The surface that the binder covered on protein GrpE from Candidatus Beckwithbacteria was a long, mostly helical strip of hydrophobic side chains with charged residues along its edges. The binder was a minibinder of 66 residues that laid two helices against this strip. All structures and binding outcomes here were predictions from modeled interfaces, not measurements.

Target sequence: MAKKNLQEEQLKRALADYQNLKKRVEGERLEFVKYVLEQFLLKLLPVVDDLEAAEAHIKDQGLTLAVDKLKTILNEEGVKEMNLLNQVFDPKLAECLELAPGKKDQVVSVAQKGYLLNDKVLRPARVKVGKGDL

Starting binder sequence: MRELIRRASEKWERIARRVEEAERRLSSREEALREFYGGYMEHIMRLVREIDEIFDLIDRHFEERQ

Modelled complex:
Amino acid sequence: MAKKNLQEEQLKRALADYQNLKKRVEGERLEFVKYVLEQFLLKLLPVVDDLEAAEAHIKDQGLTLAVDKLKTILNEEGVKEMNLLNQVFDPKLAECLELAPGKKDQVVSVAQKGYLLNDKVLRPARVKVGKGDL
Amino acid sequence: MRELIRRASEKWERIARRVEEAERRLSSREEALREFYGGYMEHIMRLVREIDEIFDLIDRHFEERQ
Repeated sequence: MAKKNLQEEQLKRALADYQNLKKRVEGERLEFVKYVLEQFLLKLLPVVDDLEAAEAHIKDQGLTLAVDKLKTILNEEGVKEMNLLNQVFDPKLAECLELAPGKKDQVVSVAQKGYLLNDKVLRPARVKVGKGDL
Repeated sequence: MRELIRRASEKWERIARRVEEAERRLSSREEALREFYGGYMEHIMRLVREIDEIFDLIDRHFEERQ
């Protein structure tokens, strides 16, 4: 006459608990990895800002190629530039620095580019918004 | 305008140094940490090398290695 072994049921329960903990730890690890890459990409954006400003003033073909290579790296990582000029100001995407001449509630200039990472805001833009003078 | 390139390079060098320090600390200790972050760190280090190459191209193009 065989009885079910209480130790076998306790072992099965412990293994299930272990496997659930393991899945949770792995999930937390993956979220942390994403966060660290996010922070790396966020810190890179001021470097891009400075190079773009230099490229705009110097207008050198070699510098333009270097800036384009850097933008390609960002795009391959899922970083996309926002396109806010002449659109309605959205405080979820941008910070208003000041009001300026132009159409009311529309972005009239972009002082600092905003970026998305996989459709999430990585860095909001900094913009000037029209005050509505005709 | 070359001031903006120098500023960008300095900002990048700070980022690269911090990543390199993190990679050294990861590779030198804590086997569990190496398993957690090893492939991820390799990806970031590849990005660092690609960006270093971009700045090397800029330097060579302008002959401004100083």

At the start, binder Trp12, Ile15, Val19, Ile44, Leu47 and Val48 gathered around target Phe40. Farther along, binder Ile51, Ile54, Phe55 and Ile58 covered a leucine-rich stretch of the target. Each mutant was made from, and compared with, the parent sequence, meaning the best design up to that point.

The first mutant, p.Leu4Met/p.His43Val, ranked lower and was set aside. Methionine kept the leucine's contacts with target Ala53 and Ala54 and also reached His57. Valine gave up the histidine's hydrogen bond to target Glu77 and only grazed that residue and Leu37. The lost bond was a plausible cost, although binder Arg46 formed a salt bridge with Glu77 and neither edit was tested alone.

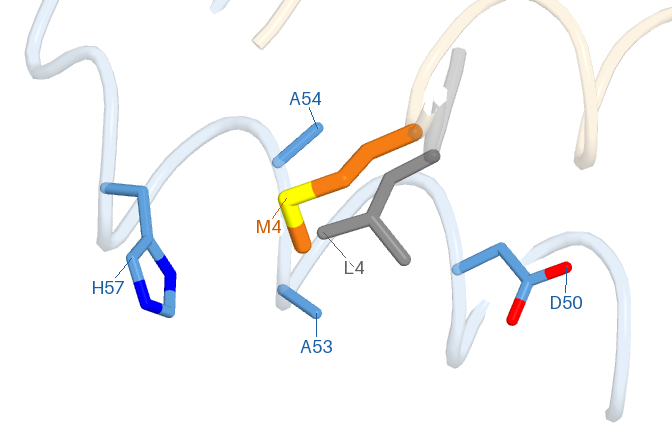
The p.Leu4Met edit is shown near target Ala53, Ala54 and His57, with the old side chain gray, the new one orange and target residues blue. Throughout, dashed lines are the polar contacts of just the one model drawn; a bond that most other predictions lack is treated as absent in the text.

With p.Val48Ile, predicted affinity decreased, so valine stayed. Both side chains rested against target Phe40, and the contacts did not explain why the extra carbon was unfavorable.

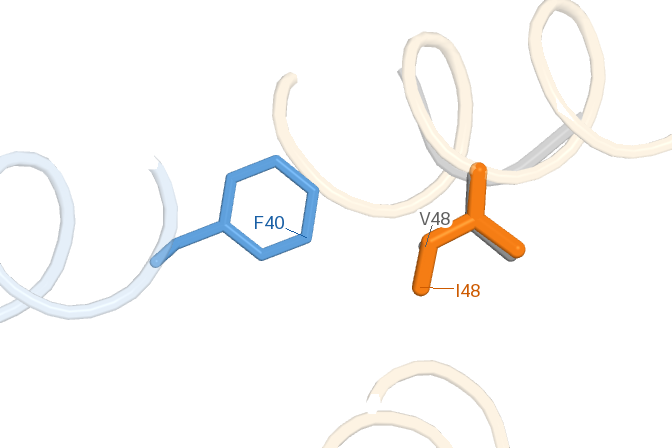
The p.Val48Ile edit is shown beside target Phe40.

The mutant p.Val48Glu/p.Ile58Trp was a far poorer predicted binder and was discarded. It could not be placed reliably on the target. In the parent sequence, Val48 had touched target Phe40, and Ile58 had fitted among target Leu51, Leu63 and Ala66. A charge at the first hydrophobic site, a bulky ring at the second, or both may have disrupted the fit.

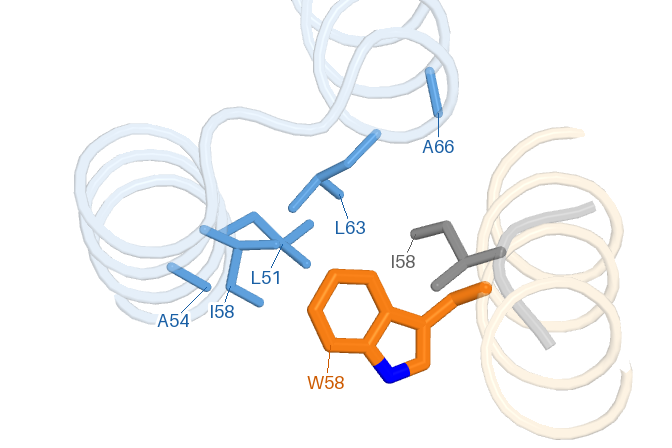
The p.Ile58Trp edit is shown with target Leu51, Leu63 and Ala66.

Computed binding went up with p.Ile44Leu, which became the parent sequence. Leucine met target Phe40 as isoleucine had, while binder Val48 lost touch with that ring. Because leucine and isoleucine are isomers, the gain probably came from shape, with the branch moved one carbon farther from the backbone.

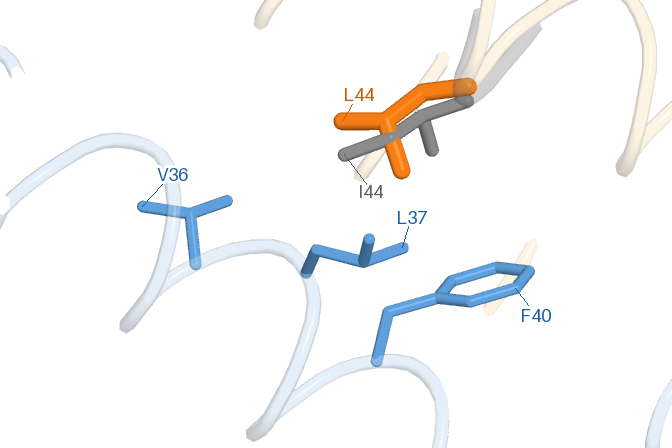
The p.Ile44Leu edit is shown with target Val36, Leu37 and Phe40.

Next, p.Phe36Glu/p.Leu44Val ranked far lower and was dropped. Binder Phe36 had lain against target Arg29, but glutamate found no stable partner despite its complementary charge. Valine touched target Val36 and Leu37 as well as Phe40, while distant contacts with target Leu63 and Lys69 were lost. The decline could not be assigned to either edit.

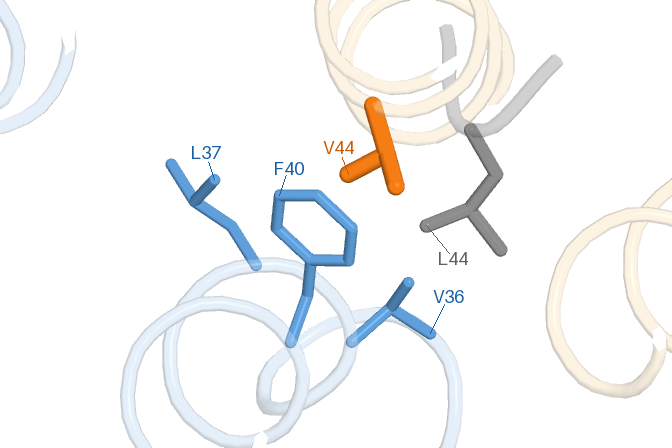
The p.Leu44Val edit is drawn beside target Val36, Leu37 and Phe40.

The mutant p.Tyr40Phe was superior by the score and was carried forward. The binder's ring kept its contacts with target Val33 and Val36 and added Leu37. Removing the polar hydroxyl probably let it settle more comfortably into this aliphatic patch.

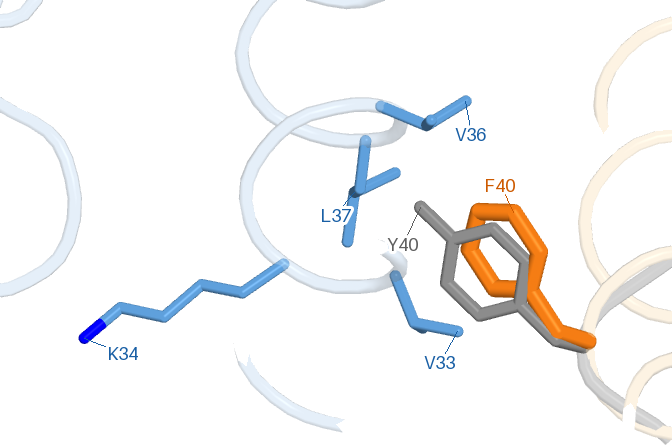
The p.Tyr40Phe edit is shown with target Val33, Val36 and Leu37.

For p.His43Val/p.Phe55Leu, predicted affinity decreased sharply, and neither edit was kept. No dependable bound arrangement emerged. The edits removed both the histidine that bonded to target Glu77 and the ring that covered target Val47 and Leu51. Valine at binder position 43 had now appeared in two inferior mutants, which suggested a role for the histidine without isolating it.

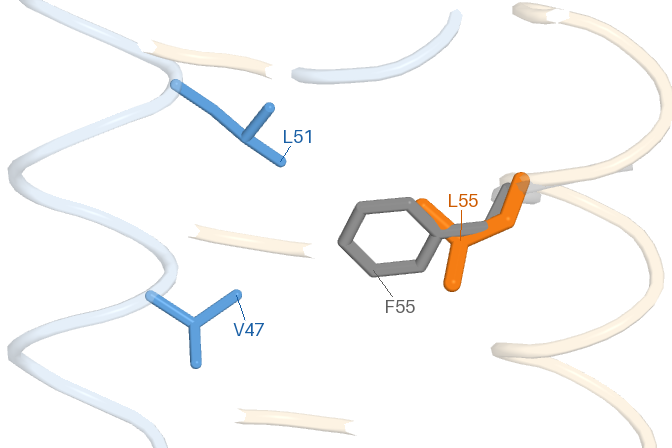
The p.Phe55Leu edit is shown near target Val47 and Leu51, with the mutant laid onto the earlier design's pose.

The p.Met1Leu mutant ranked lower, so methionine remained. Leucine touched target His57 in addition to target Ile58, which methionine already reached, but binder Phe62 lost contact with target Asp60. That loss may have outweighed the local gain.

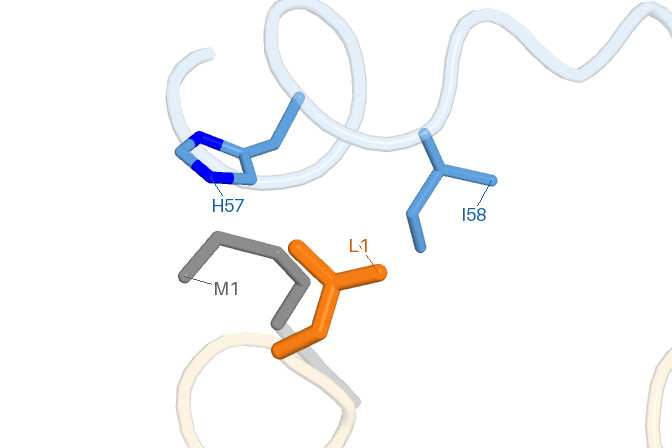
The p.Met1Leu edit is shown beside target His57 and Ile58.

Computed binding was essentially unchanged by p.Phe36Arg/p.Ile51Gly, and the parent sequence stood. Arginine still lay against target Arg29, and it gained a hydrogen bond to the backbone of target Val25 and a backbone hydrogen bond with Arg29. Glycine gave up the isoleucine's contacts with target Leu44 and Leu70. A gain at one site may have offset a loss at the other.

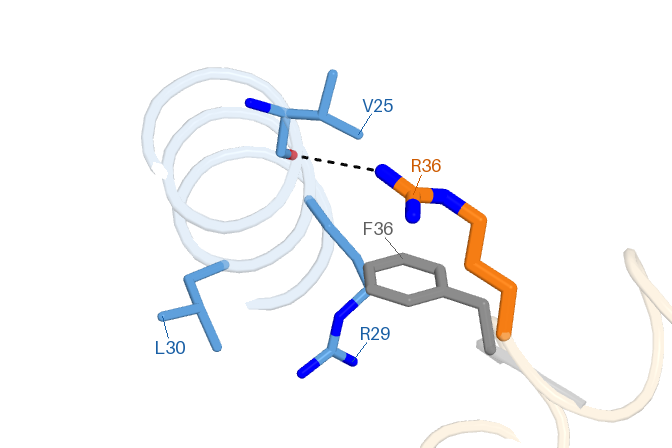
The p.Phe36Arg edit is shown with target Val25, Arg29 and Leu30.

The mutant p.Phe36Leu/p.Ile54Arg was far inferior by the score and was rejected. Its position on the target was uncertain. Binder Ile54 had sat among target Ala66, Lys69 and Leu70, where arginine would plausibly be too long and would bring a positive charge near the lysine. Losing the ring beside target Arg29 may also have contributed.

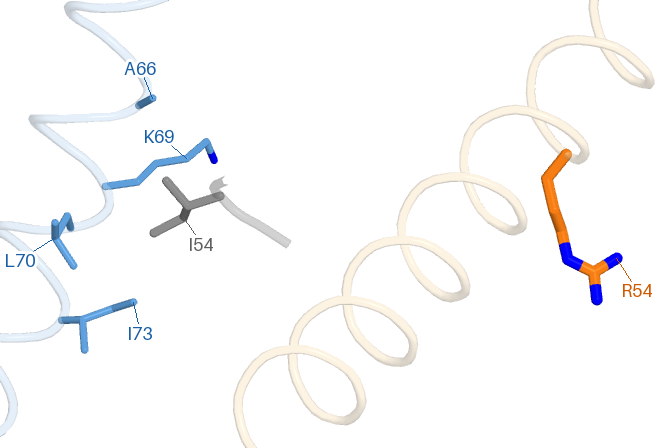
The p.Ile54Arg edit is shown near target Ala66, Lys69 and Leu70, with the mutant superimposed on the earlier design's pose.

The pair p.Leu4Asn/p.Phe36Met gave a better predicted binder, which became the parent sequence. Asparagine kept contact with target Ala54 but not Ala53, and methionine took the ring's place against target Arg29. A flexible methionine might follow the arginine's aliphatic stem well, but no new contact explained the gain, and neither edit could be credited alone.

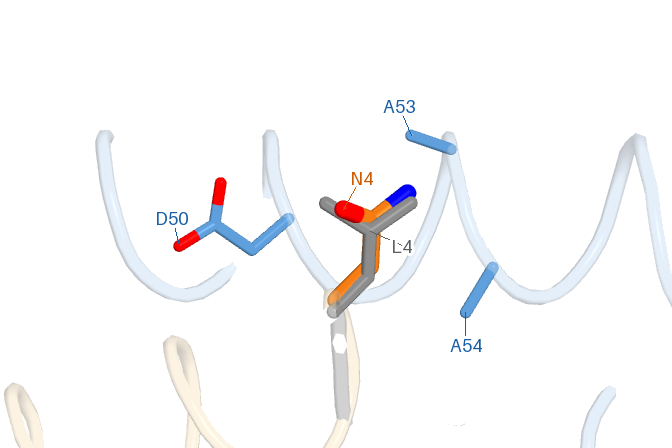
The p.Leu4Asn edit is drawn with target Asp50, Ala53 and Ala54.

With p.Arg7Pro/p.Leu44Tyr, computed binding went down steeply, and both edits were abandoned. The complex could not be modeled with confidence. Binder Arg7 had only brushed target Asp50, but proline there could have distorted the first helix. Tyrosine may also have been too large or polar for the leucine's place beside target Phe40.

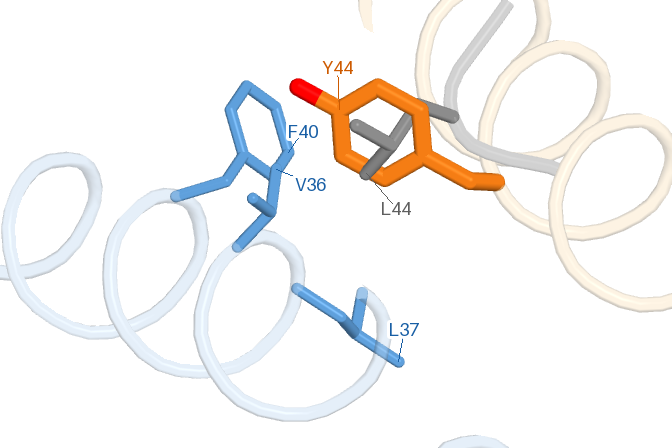
The p.Leu44Tyr edit is shown near target Val36, Leu37 and Phe40.

Predicted affinity increased with p.Arg2Asp/p.Glu30Pro, and both loop edits entered the parent sequence. Arginine had made no lasting contact, whereas aspartate formed a hydrogen bond to target His57 and leaned against target Ile58. Binder Asn4 also regained target Ala53. Position 30 had no steady partner before or after, though proline may have stiffened that binder loop. The separate contributions remained unknown.

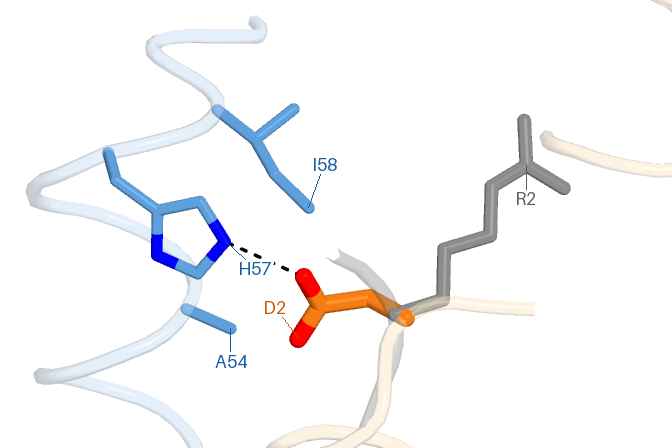
The p.Arg2Asp edit is shown with target Ala54, His57 and Ile58.

The p.Lys11Asp mutant ranked about level with the parent sequence and was not adopted. Lysine had touched target Pro46 and formed a salt bridge with target Asp50, whereas aspartate placed a like charge near Asp50. Binder Arg7 took over the salt bridge, which probably compensated.

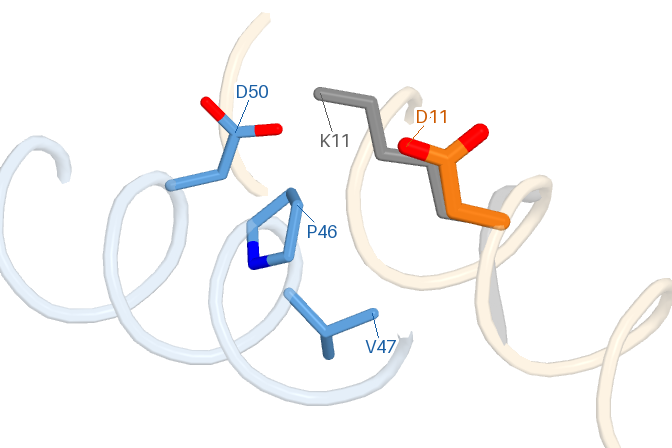
The p.Lys11Asp edit is shown beside target Pro46, Val47 and Asp50.

Combining p.Ile5Val/p.Ile54Asp produced a much poorer predicted binder, which was discarded. Valine lost target Leu63 and scarcely reached Ala54, while aspartate kept target Ala66 but lost Lys69 and Leu70. The binder shifted, and its Phe62 came away from target Ile58, Asp60 and Leu63. Reduced hydrophobic coverage seemed to have loosened this whole end of the interface.

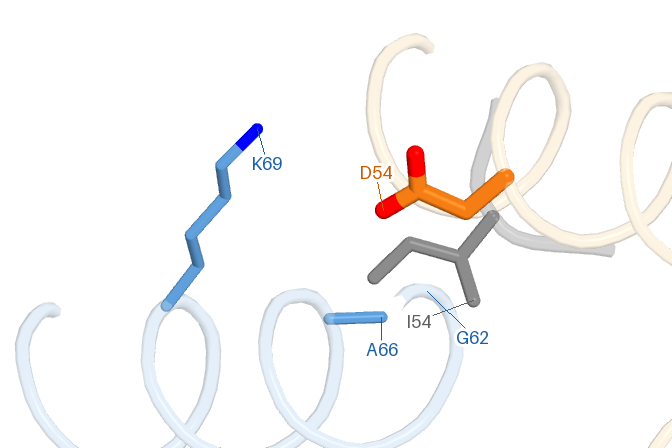
The p.Ile54Asp edit is shown near target Gly62, Ala66 and Lys69, with the old binder laid onto the new pose.

Predicted affinity held roughly steady with p.Arg18Glu/p.Arg65Lys, so neither edit was retained. Glutamate turned a like-charge approach to target Lys43 into a salt bridge, and lysine preserved the bridge to target Asp60. The new ion pair may have been worth little because water competes for charges at an interface's edge.

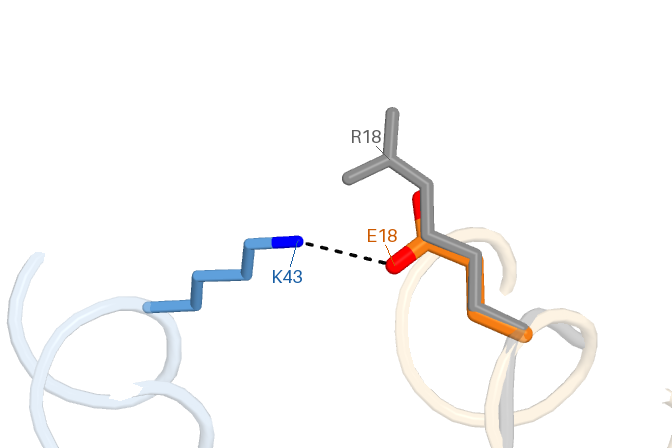
The p.Arg18Glu edit is shown beside target Lys43.

The mutant p.Arg18Lys/p.Tyr37Phe was about equal by the score, leaving the parent sequence in place. Lysine kept a positive charge near target Lys43, and phenylalanine reproduced the tyrosine's contacts with target Arg29, Phe32 and Val33. The hydroxyl at this site appeared to matter little.

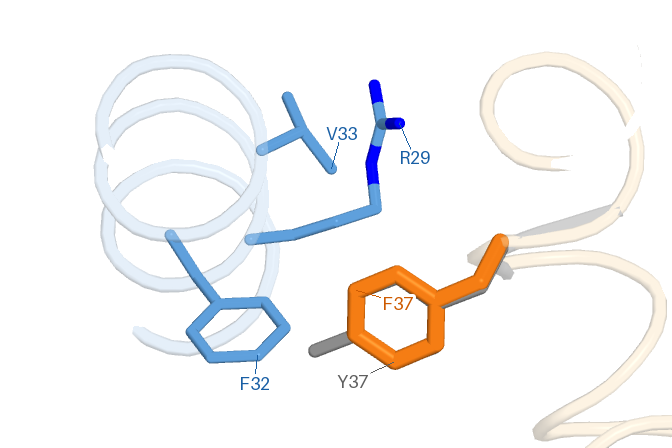
The p.Tyr37Phe edit is drawn with target Arg29, Phe32 and Val33.

The best design overall carried p.Arg2Asp/p.Leu4Asn/p.Glu30Pro/p.Phe36Met/p.Tyr40Phe/p.Ile44Leu. It ranked far higher than the starting binder, and its interface was predicted with confidence.

Final binder sequence: MDENIRRASEKWERIARRVEEAERRLSSRPEALREMYGGFMEHLMRLVREIDEIFDLIDRHFEERQ

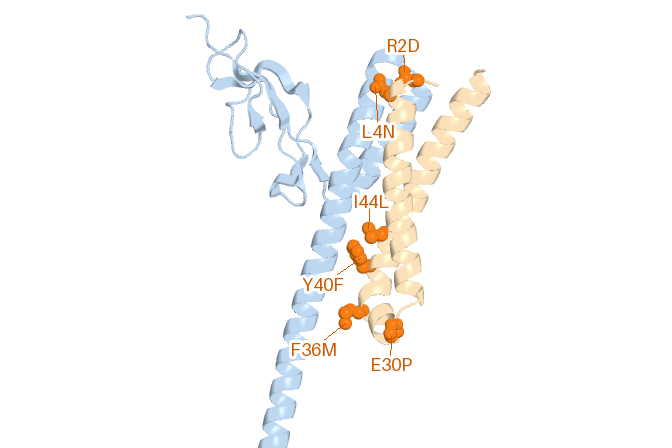
The whole final complex is shown with the target pale blue, the binder pale orange and the side chains that differ from the start as orange spheres.

For this target, the predictions favored closely fitted hydrophobic side chains on both binder helices. The clearest preferences were leucine at binder position 44, against target Phe40, and phenylalanine at binder position 40, against target Val33, Val36 and Leu37. Valine was preferred to isoleucine at binder position 48, and methionine to leucine at position 1. Binder Trp12, Ile15, Val19 and Leu47 completed the cluster around target Phe40 but were never varied. Evidence from paired edits supported keeping binder Ile5, Ile54, Phe55 and Ile58 over the leucine-rich stretch.

At the margins, the predictions favored a binder with Asp2 and His43 hydrogen-bonded to target His57 and Glu77, together with Asn4, Pro30 and Met36, although none was tested singly. Rearranging salt bridges near target Lys43 and Asp50 made little computed difference. The changes to avoid, judging from the paired edits that ranked far lower, were charges or oversized rings in the hydrophobic strip and proline within a helix.